# Editing a nanobody against YciH

The target is the bacterial stress response translation initiation inhibitor YciH.

Target sequence: MAKNSRLVYSSDTGRVPQPKKQAAAPTGDGIARVRREKKGRGGKTVTTISGLRLSAAELKTLASELKRKCGSGGSVVDGVIEIQGDKVDVVLAELAKRDYQAKRAGG

Starting nanobody, numbered sequentially rather than by an antibody scheme: EVQLVESGGGLVQPGGSLTLSCAASGFTFSKYRFAWYRQAPGKKRELVAFIYRSGITHYMDSVKGRFTISRDNAKNSVYLQMNSLRAEDTAVYYCAAGLAGYPFDSWGQGTLVTVSS

The two are predicted to dock like this:
Amino acid sequence: MAKNSRLVYSSDTGRVPQPKKQAAAPTGDGIARVRREKKGRGGKTVTTISGLRLSAAELKTLASELKRKCGSGGSVVDGVIEIQGDKVDVVLAELAKRDYQAKRAGG
Amino acid sequence: EVQLVESGGGLVQPGGSLTLSCAASGFTFSKYRFAWYRQAPGKKRELVAFIYRSGITHYMDSVKGRFTISRDNAKNSVYLQMNSLRAEDTAVYYCAAGLAGYPFDSWGQGTLVTVSS
Repeated sequence: MAKNSRLVYSSDTGRVPQPKKQAAAPTGDGIARVRREKKGRGGKTVTTISGLRLSAAELKTLASELKRKCGSGGSVVDGVIEIQGDKVDVVLAELAKRDYQAKRAGG
Repeated sequence: EVQLVESGGGLVQPGGSLTLSCAASGFTFSKYRFAWYRQAPGKKRELVAFIYRSGITHYMDSVKGRFTISRDNAKNSVYLQMNSLRAEDTAVYYCAAGLAGYPFDSWGQGTLVTVSS
């Protein structure tokens, strides 16, 4: 029945995890928190995105697209996407296009 | 709940093309984002491409420009068009579904693609 949909496992396995999985598990409640922050001694502005429960591979591709749309650099660190500059509005718009629930965090 | 069934796998020569299909049932298809993953023998499963409800697509670098993911909400189906196939594309391909912001949590049984001369 609905529970038994889990019986449609991959052909090779039951509820099997792996071969070996080395990436950290996604964390967060699935709602993106987009925050403008100051980083480093110079207080450089960055925009961070946290709270999404995506794999490392998904976060990398999302970050790549956000960097391109924002015209700036960035990285993914411990499940958090960092984009250089104050790009909160662009990031919120791009996340909305992808059906993420997102909110401006921090005040 | 989501049930996913892949089809279209087979044997193809290098440089060839193949279209995979994923039929989804048992739920509101249009609320989900979908992905194709693949797993070669002895390797871990890896993301190939995914598509949002809106139709926006993401691709891993290894397939960008050669593979196209698409969806048809009227047919409750997801497709992977694979062009310019290479031996390293040989794998079992899996369709997966999930809500945006969350892991893919529904998976099909897979369809085998073999690229060999």

All structures and outcomes here are computed, and no binding has been measured.

## 1. F104Y

In the binder's CDR3, F104 rests against target E58. Changing it to tyrosine is computed to be favorable, and this mutant becomes the incumbent. The ring keeps its contact and adds a hydrogen bond to E58, probably helping because a hydroxyl suits a carboxylate. The pose also shifts: binder F50 gains contact with target T61, while binder H58 loses its hydrogen bond to T61 and its contact with target L62.

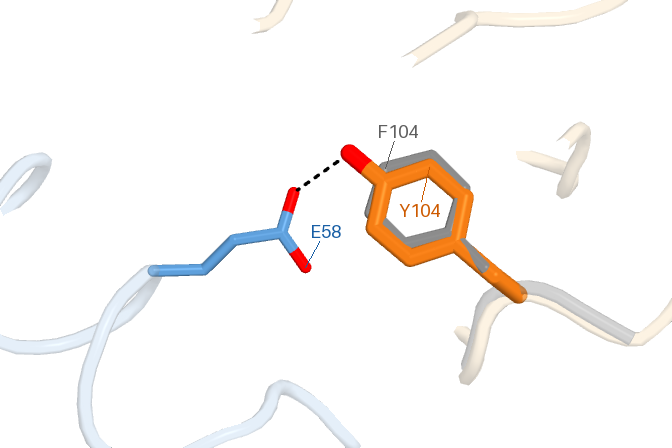
F104Y, with the old side chain in gray, the new one in orange and target E58 in blue. Throughout, dashed lines are the polar contacts of just the one model drawn; the text counts only contacts that most of the models share.

## 2. H58N

The binder's H58, in CDR2, lies against target helix residues T61 and E65. Asparagine here is computed to be strongly favorable, and the edit joins the incumbent. In the shifted pose, N58 touches T61 but no longer E65. A compact polar side chain may let CDR2 settle against the helix more comfortably than a ring does.

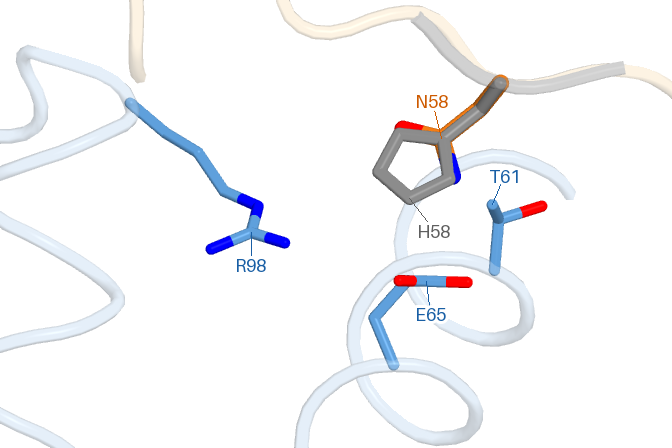
H58N beside target T61, E65 and R98.

## 3. F34M

Binder F34, in CDR1, has no steady contact with the target. Its replacement by methionine is computed to be favorable and is carried forward. M34 makes no lasting contact either, so contacts do not explain the gain. This position usually faces a nanobody's core and might influence how the loops sit.

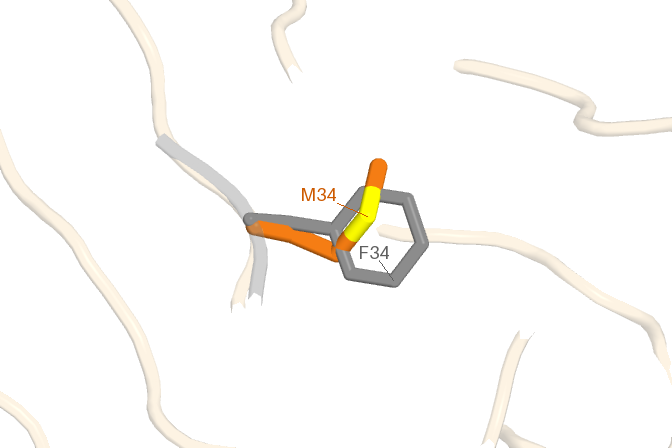
F34M, with the old binder laid onto the new pose and no target residue close enough to draw.

## 4. Y104H

This mutant puts histidine in place of binder Y104, which leans on target E58 and hydrogen-bonds to it. The edit is computed to be strongly unfavorable, so the incumbent stays. H104 keeps the hydrogen bond but loses the packing, while binder F50 parts from target E58 and binder N58 from target T61. A hydrogen bond alone seems insufficient without the larger ring supporting this patch.

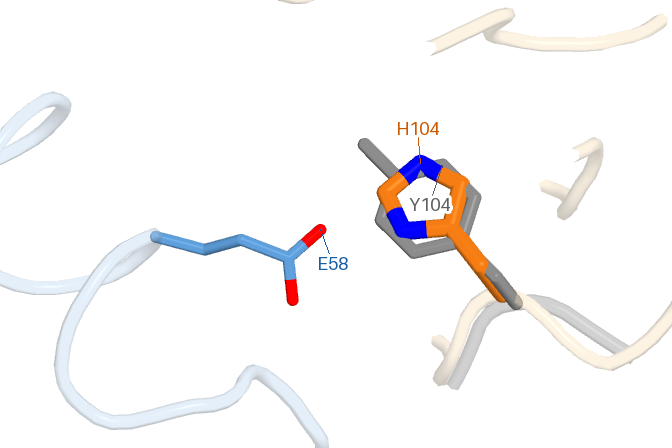
Y104H near target E58, with the old binder laid onto the new pose.

## 5. Y102G

The binder's Y102, in CDR3, covers target loop residues D29 and G30 and hydrogen-bonds to the D29 backbone. Cutting it back to glycine is computed to be highly unfavorable, and the edit is dropped. G102 only grazes target R53 and L54. The likely costs are lost contact surface and a floppier CDR3.

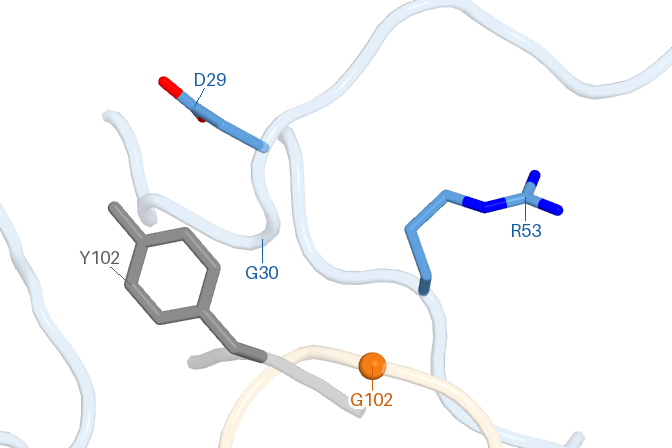
Y102G with target D29, G30 and R53.

## 6. S106H

Further along CDR3, binder S106 makes no consistent target contact. Histidine in its place is computed to be roughly neutral, leaving the incumbent unchanged. Although the pose moves, H106 finds no steady partner either, which suggests that this position lies outside the working interface.

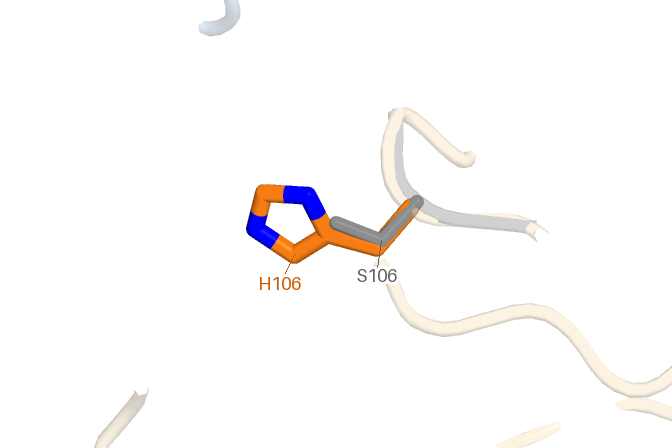
S106H, with the old binder laid onto the new pose and no target residue near enough to show.

## 7. N58Y

Tyrosine now replaces binder N58, which touches target T61. The change is computed to be unfavorable, and asparagine is retained. Y58 contacts target T61 and E65 and hydrogen-bonds to target R98, so extra contacts need not improve a design. Like histidine, it brings a ring up to E65, and that bulk may hold the binder in a less suitable pose.

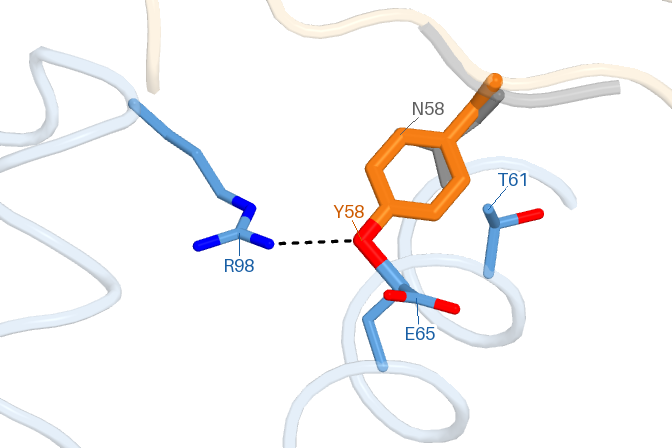
N58Y alongside target T61, E65 and R98.

## 8. D105Q

In the incumbent, CDR3 residue D105 touches M1 at the target's N-terminus. Exchanging it for glutamine is computed to make little difference, and D105 stays. Q105 has no steady target contact, implying that neither the M1 contact nor the negative charge contributes much.

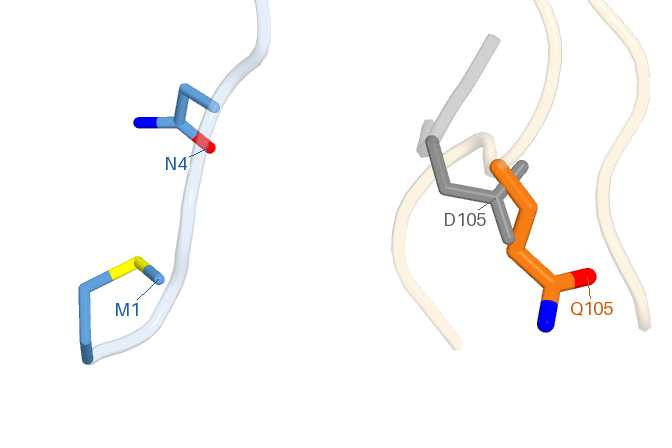
D105Q with target M1 and N4.

## 9. G101W

Binder G101, in CDR3, forms a backbone-to-backbone hydrogen bond with target R53. Tryptophan here is computed to be strongly unfavorable and is not kept. The mutant cannot be placed reliably on the target, so its contacts are unknown. Where two backbones approach so closely, there is probably no room for an indole ring.

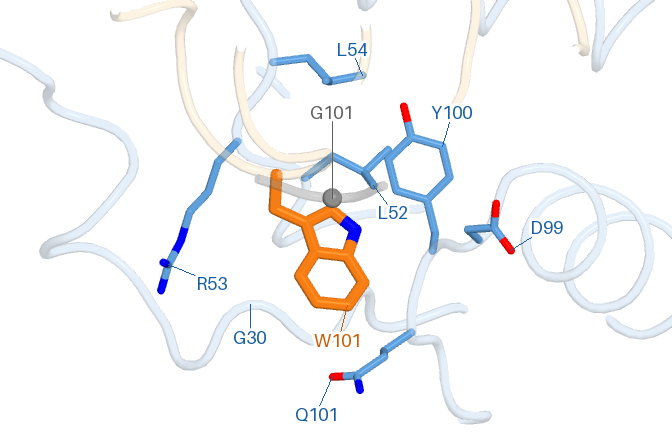
G101W among target residues including G30, L52, R53, L54 and Y100.

## 10. I56K

The binder's I56, in CDR2, lies against target K97 and R98. A switch to lysine is computed to be unfavorable, so the incumbent stands. K56 still touches R98 but brings like charges together, and the K97 contact disappears, as does the hydrogen bond from binder S54 to the K97 backbone. Both repulsion and the loss of isoleucine's shape may contribute.

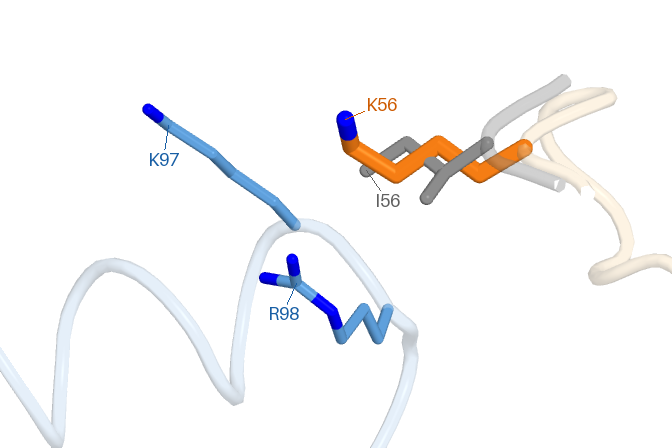
I56K next to target K97 and R98.

## 11. Y102M

Methionine takes the place of binder Y102, which contacts target D29 and G30 and bonds to the D29 backbone. The result is computed to be about neutral, and the incumbent keeps tyrosine. M102 gives up those contacts and rests on target R53 instead. Taken with the glycine mutant, this suggests that a sizeable side chain touching the target matters more than that particular hydrogen bond.

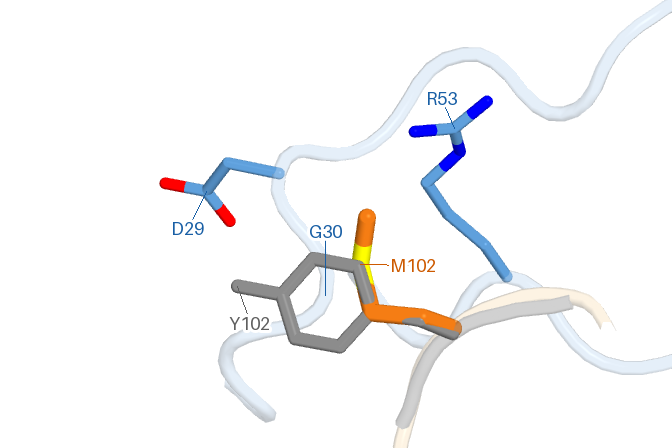
Y102M near target D29, G30 and R53.

## 12. R33W

From CDR1, binder R33 forms a salt bridge with target E58. Substituting tryptophan is computed to be highly unfavorable, and the mutant is set aside. No dependable pose emerges. The edit plausibly hurts both by removing the charge that pairs with E58 and by putting a rigid ring where a flexible chain fits.

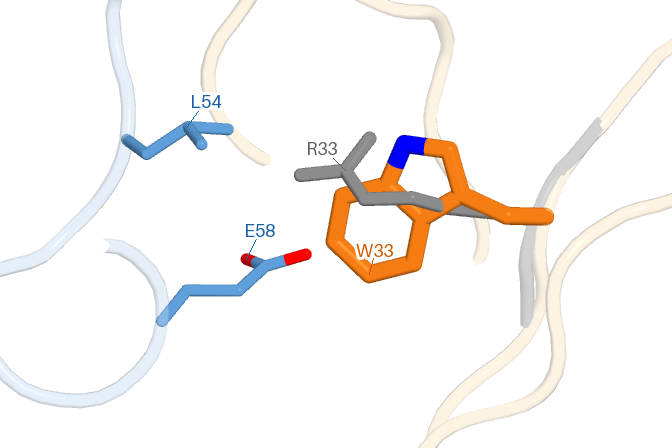
R33W laid onto the earlier design's pose, with target L54 and E58.

## 13. Y104F

Binder Y104, with its ring contact and hydrogen bond to target E58, returns to phenylalanine. The reversal is computed to be unfavorable, so tyrosine remains. F104 still touches E58 but cannot hydrogen-bond to it. Binder F50 also loses E58, while binder Y102 gains contact with target R53. Tyrosine apparently leads because it combines the packing of phenylalanine with a hydrogen bond like that of histidine.

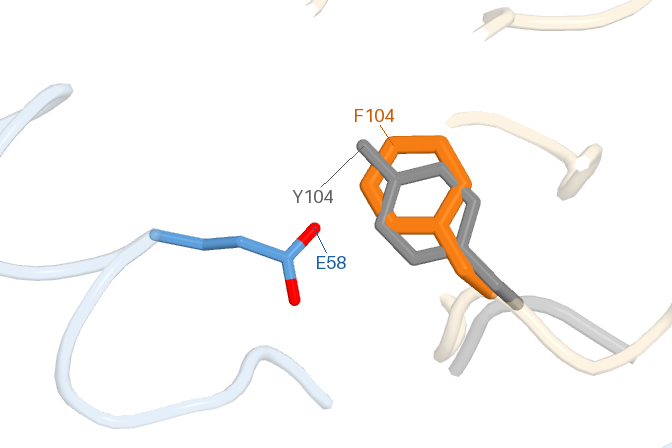
Y104F beside target E58, with the old binder laid onto the new pose.

## 14. R33K

This mutant swaps binder R33, the salt-bridge partner of target E58, for lysine. It is computed to be unfavorable, and arginine stays. K33 preserves the salt bridge, and binder Y102 picks up target R53 as the pose shifts. Charge alone therefore seems insufficient: arginine's longer reach and flat guanidinium group may meet the carboxylate with better geometry.

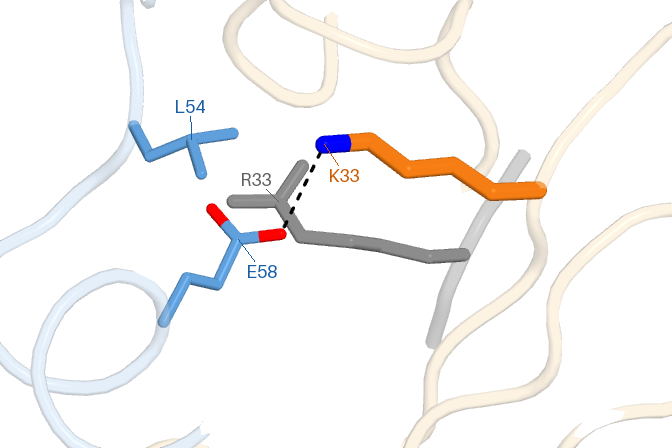
R33K with target L54 and E58.

## 15. I56L

Binder I56, nestled against target K97 and R98, becomes its isomer leucine. The edit is computed to be unfavorable and is discarded. L56 touches the same residues, so the contacts offer no explanation. Isoleucine branches closer to the backbone, which may better suit the local conformation or the aliphatic stems of these target side chains.

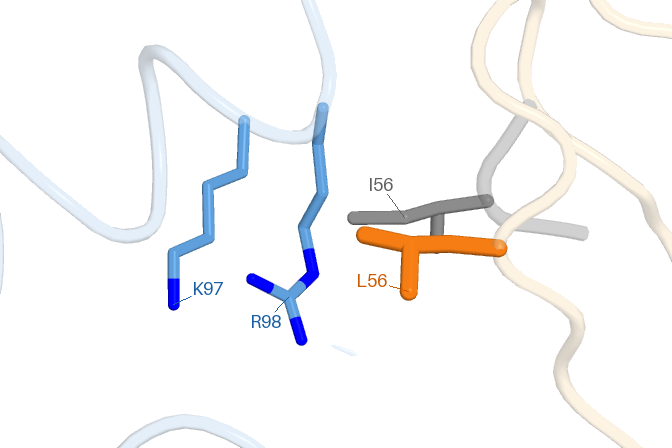
I56L beside target K97 and R98.

## 16. G101L

Leucine replaces binder G101, whose backbone pairs with that of target R53. This is computed to be strongly unfavorable, and the incumbent holds. As with tryptophan, the prediction yields no trustworthy arrangement of the complex. The difficulty appears to be bulk in general, whether aromatic or aliphatic.

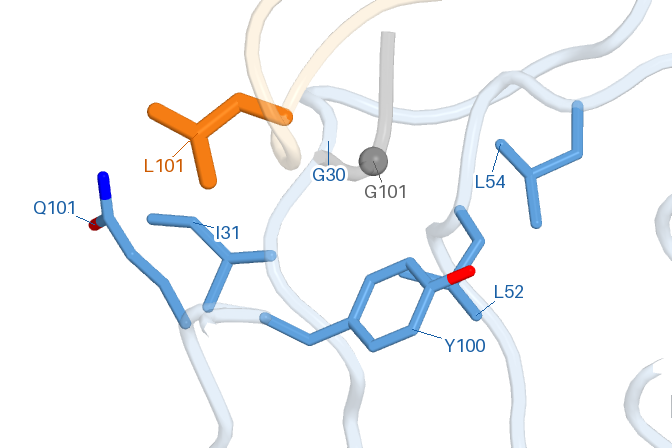
G101L laid onto the earlier design's pose, among target residues including G30, I31, L52, L54 and Y100.

## 17. G101A

Alanine adds a methyl group at binder G101, the backbone partner of target R53. The edit is computed to be highly unfavorable, so glycine is kept. A101 touches target Y100, but the backbone hydrogen bond is gone. Binder Y102 loses its bond and contact with target D29, and binder F50 leaves target T61, although binder N58 gains a hydrogen bond to T61. Even a methyl seems to displace the loop, through crowding or by disfavoring a backbone shape open to glycine.

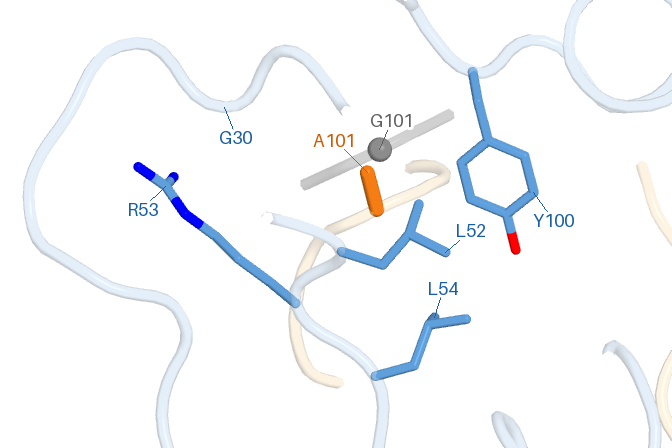
G101A with target G30, L52, R53, L54 and Y100.

## The final design and what YciH wants

The best design is the incumbent carrying F34M+H58N+F104Y. Together these edits are computed to be strongly favorable relative to the start, and the interface is predicted with confidence.

Final sequence: EVQLVESGGGLVQPGGSLTLSCAASGFTFSKYRMAWYRQAPGKKRELVAFIYRSGITNYMDSVKGRFTISRDNAKNSVYLQMNSLRAEDTAVYYCAAGLAGYPYDSWGQGTLVTVSS

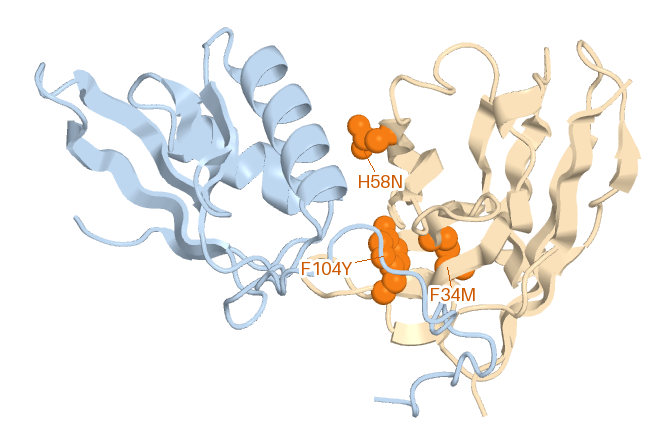
The whole final complex, with the target in pale blue, the binder in pale orange and the side chains that differ from the start as orange spheres.

The predictions favor a binder that surrounds target E58, with arginine at binder position 33 for the salt bridge and tyrosine at 104 for both packing and a hydrogen bond. In CDR2, they favor compact asparagine at 58 against target T61 and isoleucine at 56 against target K97 and R98. In CDR3, they call for glycine at 101, pairing with the backbone of target R53, and a substantial side chain at 102, where tyrosine and methionine fare about equally. Methionine is preferred to phenylalanine at binder position 34, presumably for an indirect reason, while the edits tried at 105 and 106 matter little.

For predicted binding, the binder changes most worth avoiding are adding a side chain at 101, removing the one at 102, and placing tryptophan at 33 or histidine at 104. Rings at 58 and a positive charge at 56 are also disfavored. Even the conservative R33K, I56L and Y104F carry a computed cost, suggesting that this target asks for particular shapes as well as matching chemistry.